# A two-helix minibinder on ribosomal protein uL24

The starting design is a 66-residue minibinder that lays two helices against uL24, a protein of the bacterial large ribosomal subunit. The site is made mostly of lysine- and arginine-rich loops, with a few strand residues alongside.

Target sequence: MKKFKLKKKDMVLVIAGKDKGKKGEVIQLFDTTDRVLVSKINLVWKHKKPSQNEPGGREQMEAPIHVSNIMLIDPESEKPTRVKRDTLANGDRTRVSKKTGKVIL

Starting design: SAEEAISRTIDRYLRIEDRIERRGERLKARAGRRDAARIEEIVDRLLDRAEDVLWEGIVAVERAAQ

Here is the predicted structure of the unmutated complex.
């Protein structure tokens, strides 16, 4: 499986781990470790410290998952797809679906 | 169950993908530069087909489960 650059709000399919088969939206990216947060995926319990207006306790939060555990869902076709990267003349990086040859924004 | 069927579909795709990738790399390791590019194009077409089968399988399981 080839590594690709994800963006916030991408839809992805989880292909490994306890959430295999689930789909979710990318919330946050951690480029240095090649990990992402995906909405409602890889939930763990975390302590919340009490604050002036909020009691403490336990709540579920997404924990990072490695990009090798997911596939991008092409927003146009709504199918999982491999992507390739391309660099525009102005230095911006773009993503191209290998299946359709079209840019994935 | 639908959950188990989706998992099996994904696992089959991953095995097929791995097989295609490994065979492609073995063939490219023995090939000249022009042949390696052709091998890579064939690998890409095979992987594209495998992705279509993965998605069709997931949709079929989800449709059957409603």
């Amino acid at each position: 499986m080839k590594k690709f650059k994800l963006k916030k709000k991408d839809m992805v399919l989880v292909i490994a781990g306890k959430d295999k088969g689930k789909k979710g939206e990318v919330i946050q990216l951690f480029d240095t470790t090649d990990r992402v947060l995906v909405s409602k995926i890889n939930l763990v319990w975390k302590h919340k410290k009490p604050s002036q207006n909020e009691p403490g306790g336990r709540e579920q939060m997404e924990a990072p998952i490695h990009v090798s555990n997911i596939m991008l869902i092409d927003p146009e076709s709504e199918k999982p797809t491999r992507v390739k990267r391309d660099t525009l003349a102005n230095g911006d990086r773009t993503r191209v679906s290998k299946k359709t040859g079209k840019v994935i924004l | 169950s639908a959950e188990e069927a989706i998992s099996r579909t994904i696992d089959r795709y991953l095995r097929i993908e791995d097989r295609i990738e490994r065979r492609g790399e073995r063939l490219k390791a023995r090939a000249g530069r022009r042949d390696a590019a052709r091998i890579e194009e064939i690998v890409d077409r095979l992987l594209d087909r495998a992705e279509d089968v993965l998605w069709e399988g997931i949709v079929a399981v989800e449709r059957a489960a409603q």

The structures here are computed, and every effect is judged from the predicted interface rather than measured.

On helix 1, Ser7 hydrogen-bonds to the target's Lys20 and Asp11 forms a salt bridge with it. Ile10 rests against target Ile15 and Lys20, and Tyr13 against target Met71. On helix 2, Asp44, Asp48, Glu51 and Asp52 face the basic patch formed by the target's Arg82, Lys98 and Lys99. Leu47 lies against that arginine, while Leu54 and Trp55 meet the target loop around Pro80.

Each round makes one mutation in the binder and compares the result with the working design, the best one so far.

## The Pro80 loop and Lys20

Grafting Trp55Met onto the starting design loosens its predicted grip on the target. The tryptophan lies across target Glu78, Lys79 and Pro80, and with methionine the binder cannot be placed reliably. A broad, rigid ring probably covers this loop better than a thin, flexible chain can. Trp55 stays.

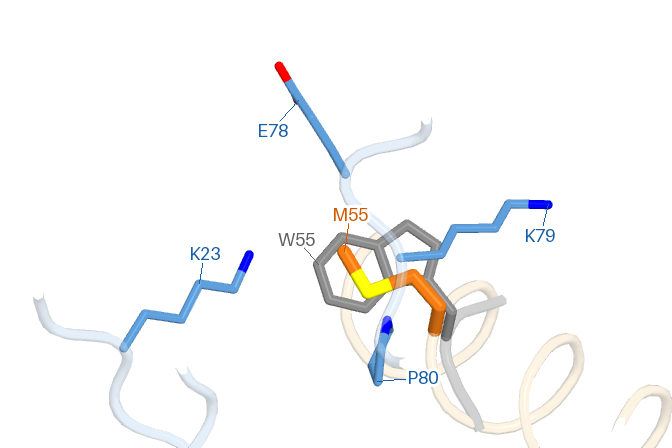
Trp55Met beside target Lys23, Glu78, Lys79 and Pro80, with the old side chain in gray, the new one in orange and target residues in blue. Only one of the repeated predictions is pictured each time, with dashes for its possible hydrogen bonds; the text goes by what most predictions agree on, which may be fewer bonds.

The next mutation is Ser7Asp, and the computed verdict is destabilizing for binding. Serine hydrogen-bonds to target Lys20, and aspartate might be expected to turn that into a salt bridge. Instead the position of the binder becomes uncertain, leaving no contacts to explain the loss. Serine is retained.

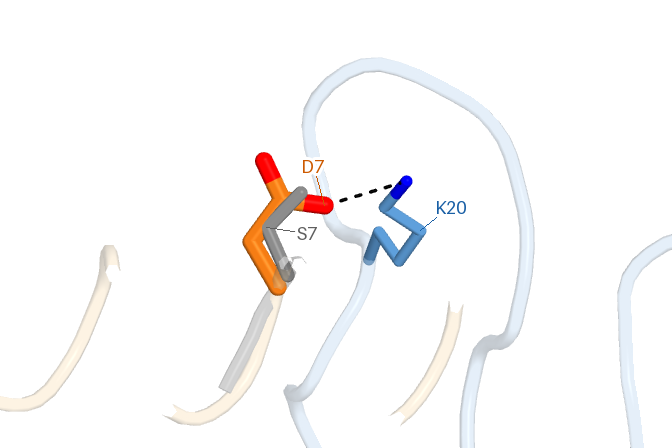
Ser7Asp with target Lys20.

## The basic patch around Arg82

Predicted binding after Asp48Asn is far better than that of the working design. Aspartate forms a salt bridge with target Arg82 and a hydrogen bond, involving backbone, with target Lys99. Asparagine hydrogen-bonds to Arg82 and to the backbone of target Lys98, and it nestles against Lys99, as the binder's Glu51 now does too.

Why might giving up a salt bridge help? An amide can donate hydrogen bonds as well as accept them, so it can pair with a backbone carbonyl. It may also ease repulsion among the binder's closely spaced acids. Asn48 is carried forward.

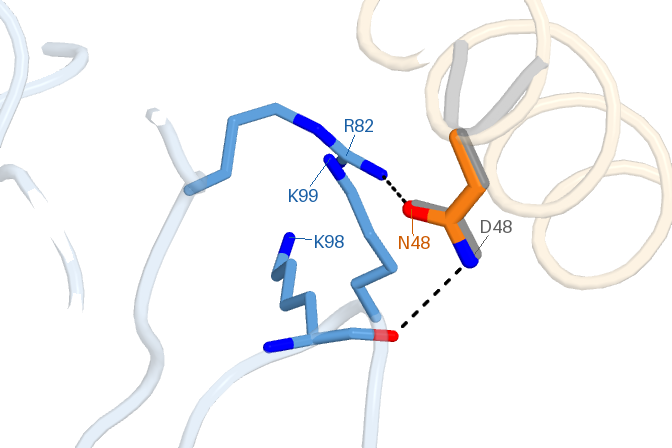
Asp48Asn among target Arg82, Lys98 and Lys99.

## The surface around Ile15 and Met71

Adding Glu17Arg improves the predicted grip. Glutamate has no lasting contact with the target, and arginine only grazes target Ile15. Meanwhile the binder's Glu51 loses its contact with target Thr81 and its hydrogen bond to the Arg82 backbone. These changes do not account for the gain, but Arg17 joins the working design.

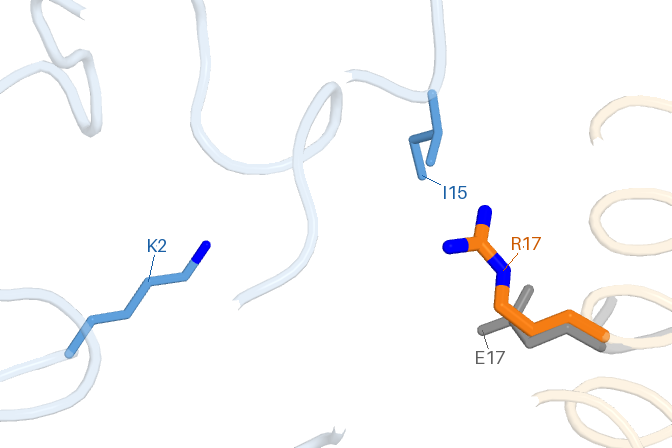
Glu17Arg with target Lys2 and Ile15.

Tyr13Ala comes out as strongly destabilizing for modelled binding. The tyrosine ring sits against target Met71, whereas alanine makes no consistent contact. Methionine pairs well with aromatic rings, and removing the ring probably leaves this nonpolar surface uncovered. Tyr13 is kept.

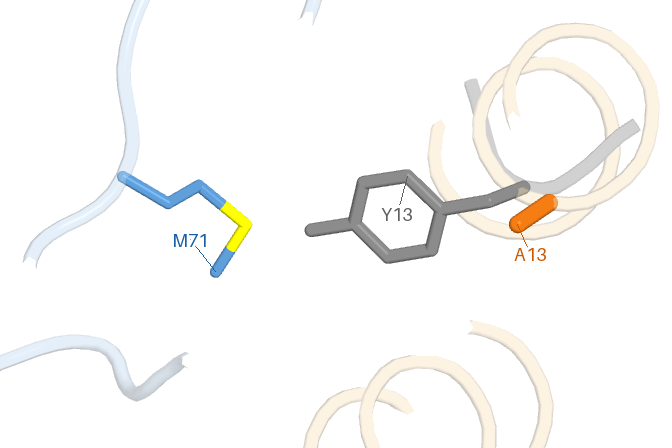
Tyr13Ala with target Met71.

With Leu54Met, computed binding is better than that of the working design. Leucine at this point only brushes target Leu13 and Met71. Methionine keeps those light contacts and also just reaches target Pro80, while the binder's Trp55 gains contact with Leu13. The longer, unbranched chain may fit this nonpolar space more comfortably and let its neighbor settle in. Met54 is adopted.

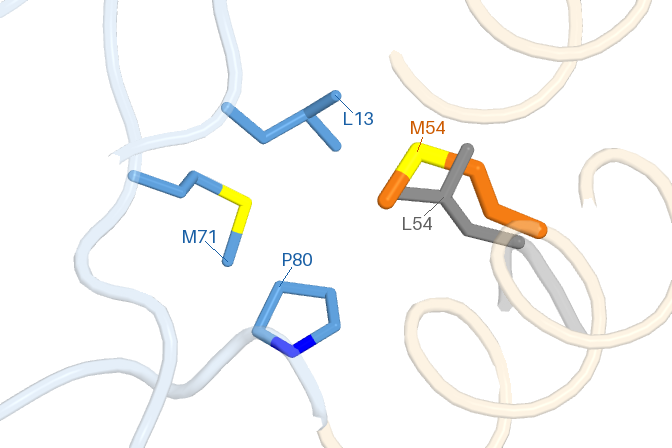
Leu54Met among target Leu13, Met71 and Pro80.

## The flank of Arg82

Introducing Leu47Val leaves the predicted grip about the same. Both side chains lie against target Arg82, so the smaller one appears to suffice. Elsewhere, the binder's Glu21 gains a salt bridge to Arg82, while Glu51, Asp52 and Trp55 lose packing against target Arg82, Lys99 and Leu13, respectively. With no clear gain, Leu47 stays.

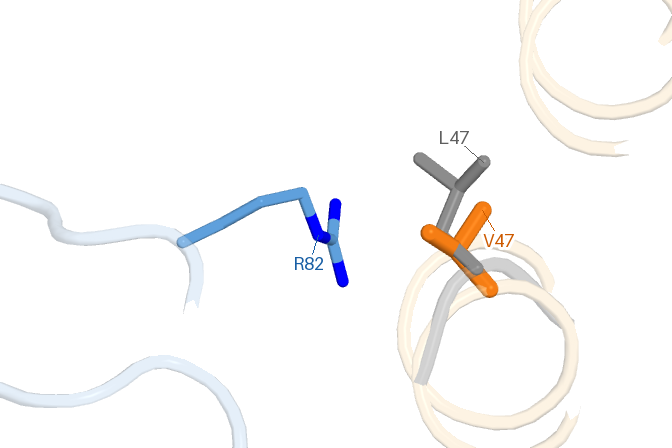
Leu47Val with target Arg82.

## Helix 1 along Ile15 and Lys20

For Leu14Tyr, the computed verdict is destabilizing. Leucine only skims target Ile15, whereas tyrosine presses against it and hydrogen-bonds to its backbone. However, the binder's Tyr13 loses target Met71, and Glu51 loses packing against target Lys99. The bulky ring may shift the binder, gaining local contact at the expense of more useful contacts elsewhere. The mutation is dropped.

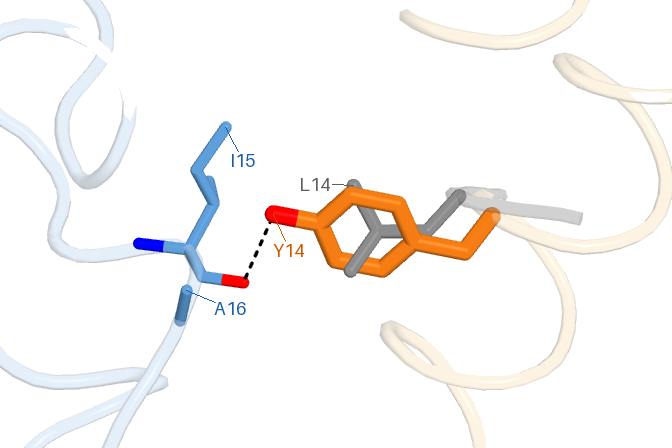
Leu14Tyr with target Ile15 and Ala16.

Predicted binding after Leu14Met is on par with that of the working design. Methionine makes fuller contact with target Ile15 than leucine does, and other contacts hold. A flexible chain seems easier to accommodate here than a ring, though the closer fit brings no evident benefit. Leu14 remains.

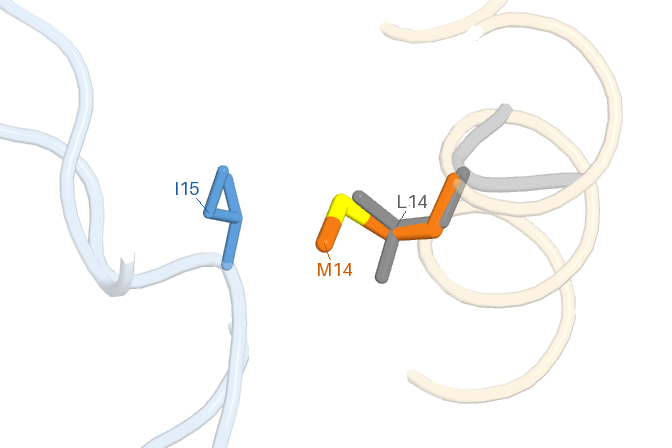
Leu14Met with target Ile15.

Swapping in Asp11Asn makes little difference to the modelled grip. The salt bridge to target Lys20 becomes a hydrogen bond to the same residue. This suggests that a polar partner serves the lysine about as well as a charged one. The working design keeps Asp11.

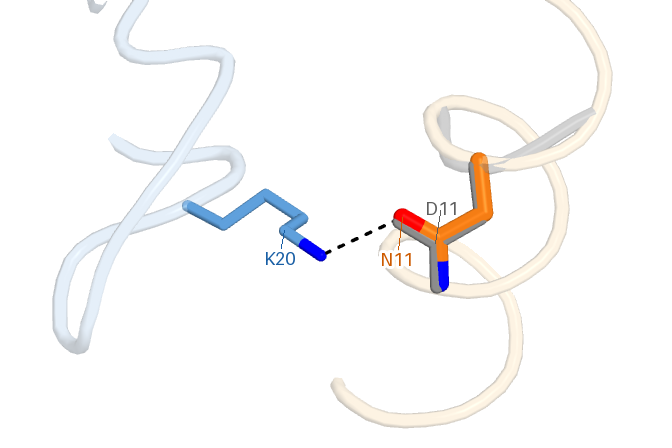
Asp11Asn with target Lys20.

## Between Lys79 and Lys99

Asp52Glu is predicted to be neutral for binding. Aspartate leans against target Lys99 and forms a salt bridge with it. The longer glutamate bridges to both Lys99 and target Lys79 but gives up the packing. Salt bridges between flexible surface side chains often add little, since water competes for the charges, and that may apply here. Asp52 stays.

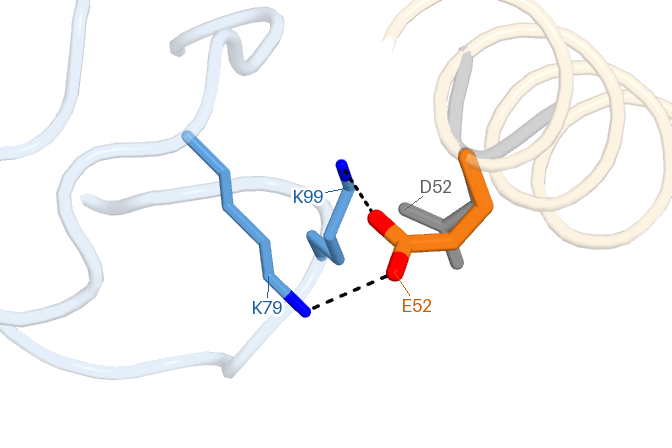
Asp52Glu with target Lys79 and Lys99.

## The niche between Ile15 and Lys20

After Ile10Gln, computed binding is far worse than that of the working design. Isoleucine fits against target Ile15 and Lys20. Glutamine keeps Lys20, touches target Gly21 and hydrogen-bonds to the backbone of target Val14, but it loses Ile15. The binder's Tyr13 also comes away from target Met71, and Glu51 and Asp52 lose packing against target Lys99. The new hydrogen bond appears to be a poor trade for a nonpolar anchor, and Ile10 is retained.

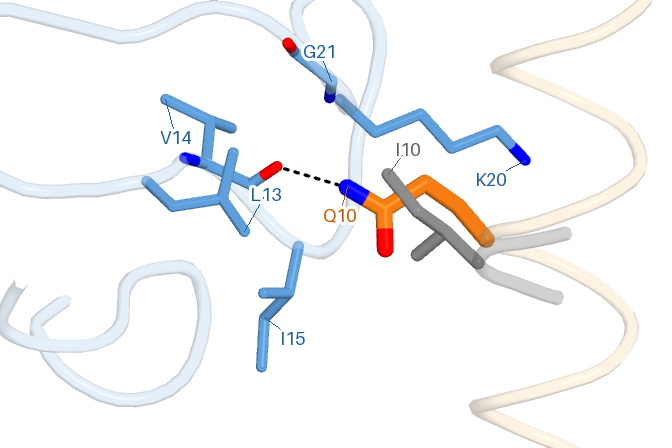
Ile10Gln among target Leu13, Val14, Ile15, Lys20 and Gly21.

## Helix 2 along Arg82 and Lys98

Grafting Leu47Tyr onto the working design leaves its expected grip essentially unchanged. Tyrosine lies against target Arg82 just as leucine does, although the binder's Asp44 loses its salt bridge to target Lys98 and Asp52 its packing against target Lys99. Taken with the valine result, this suggests a position that tolerates a range of sizes. Leu47 is kept.

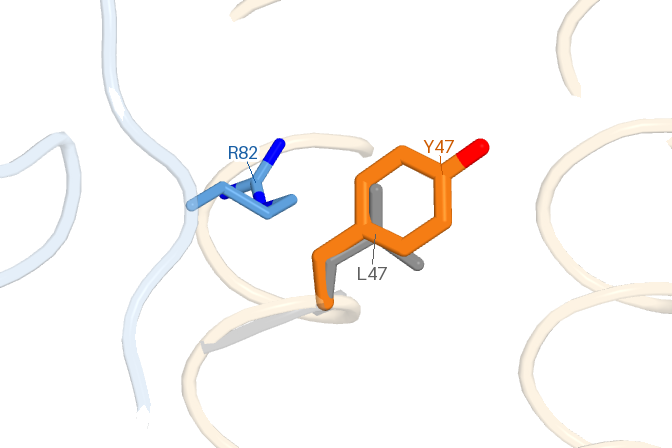
Leu47Tyr with target Arg82.

The verdict on Asn48Tyr is strongly destabilizing for predicted binding. Tyrosine touches target Arg82, Lys98 and Lys99 and still hydrogen-bonds to the Lys98 backbone, but it lacks asparagine's hydrogen bond to Arg82. The binder's Asp44 also loses its backbone hydrogen bond with Arg82, and Glu51 and Asp52 no longer lean on Lys99. The ring probably crowds a network that suits a small, neutral amide. Asn48 remains.

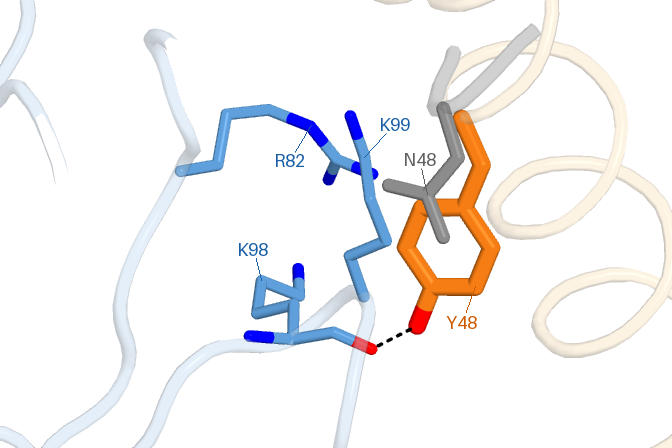
Asn48Tyr among target Arg82, Lys98 and Lys99.

## Helix 1 from Lys20 to Met71

Modelled binding after Ile10Lys is far worse than that of the working design. Isoleucine's fit against target Ile15 and Lys20 gives way to a complex with no dependable arrangement. Like glutamine, lysine brings a polar tip to a spot that seems to need hydrocarbon, and its charge may also repel Lys20. Ile10 stays.

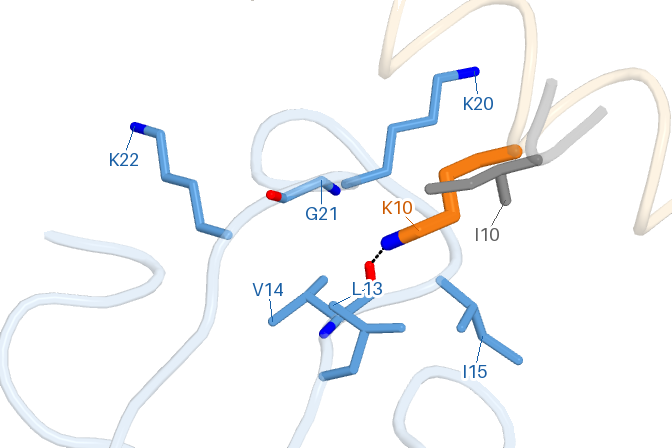
Ile10Lys among target Leu13, Val14, Ile15, Lys20, Gly21 and Lys22.

Making the Tyr13Phe mutation leaves the predicted grip much as it was. Phenylalanine preserves the contact with target Met71. The binder's Asn48 gains a backbone hydrogen bond with target Lys99, while Glu51 loses packing there. Set beside the alanine result, this implies that the ring matters and the hydroxyl is dispensable. The working design keeps Tyr13.

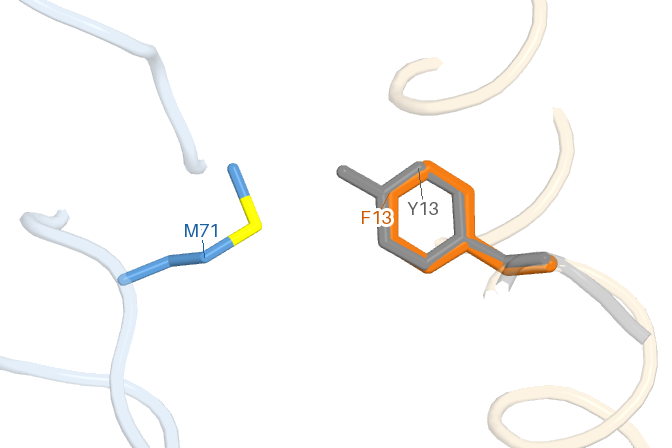
Tyr13Phe with target Met71.

## Between Arg82 and Lys99

Glu51Arg is computed to be strongly destabilizing for binding. Glutamate lies against target Met71, Arg82 and Lys99 and forms salt bridges with the latter two. With arginine, the prediction no longer settles on a credible complex. Reversing the charge probably replaces attraction with repulsion in the middle of the basic patch. Glu51 is retained.

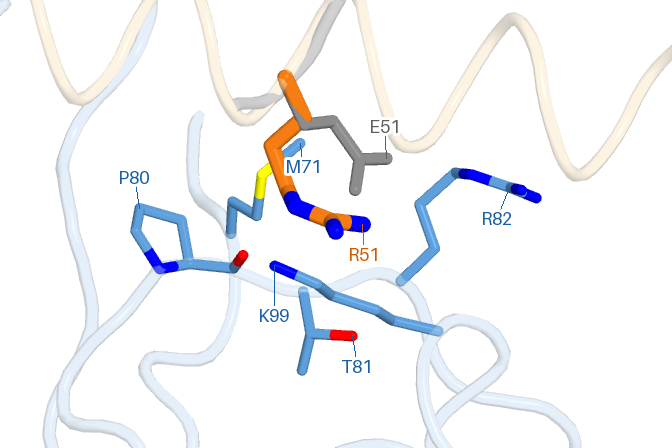
Glu51Arg among target Met71, Pro80, Thr81, Arg82 and Lys99.

## The interface as a whole

The best design carries Glu17Arg + Asp48Asn + Leu54Met. It is predicted to bind far better than the starting design, and its interface is modelled with confidence.

Final design: SAEEAISRTIDRYLRIRDRIERRGERLKARAGRRDAARIEEIVDRLLNRAEDVMWEGIVAVERAAQ

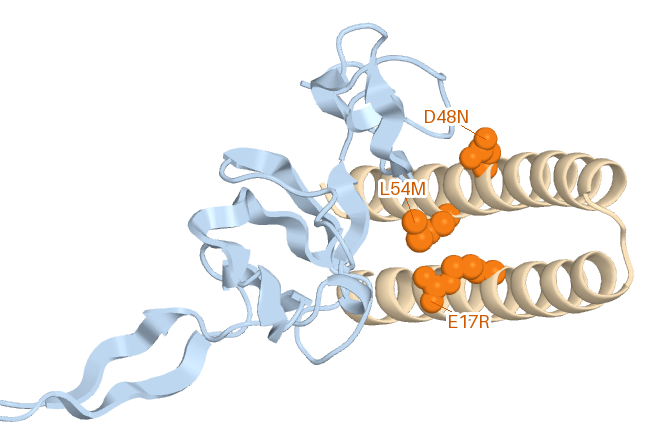
The final complex, with the target in pale blue, the binder in pale orange and the side chains that differ from the start as orange spheres.

The predictions favor a binder that covers the target's nonpolar spots. They call for a hydrophobic side chain such as isoleucine at position 10 against target Ile15 and Lys20, and an aromatic ring at 13 against target Met71. Tryptophan suits 55, where it ends up against target Leu13, Lys23, Lys79 and Pro80, and methionine is preferred to leucine beside it at 54.

At the basic patch, they favor glutamate at 51 between target Arg82 and Lys99, with a small, neutral amide at 48. Asp44 and Glu62 also form salt bridges in the final model, the latter with target Lys23, though neither is varied. Arginine is preferred to glutamate at 17 for reasons that remain unclear. There is more freedom at 11 (aspartate or asparagine), 14 (leucine or methionine), 47 (leucine, valine or tyrosine) and 52 (either acid).

The predictions argue against polar or charged side chains at 10, a positive charge at 51, tyrosine at 14 or 48, and loss of the ring at 13 or 55. They also disfavor aspartate at 7 and 48, so even on this basic target, an acid near a lysine or arginine is not automatically expected to improve binding.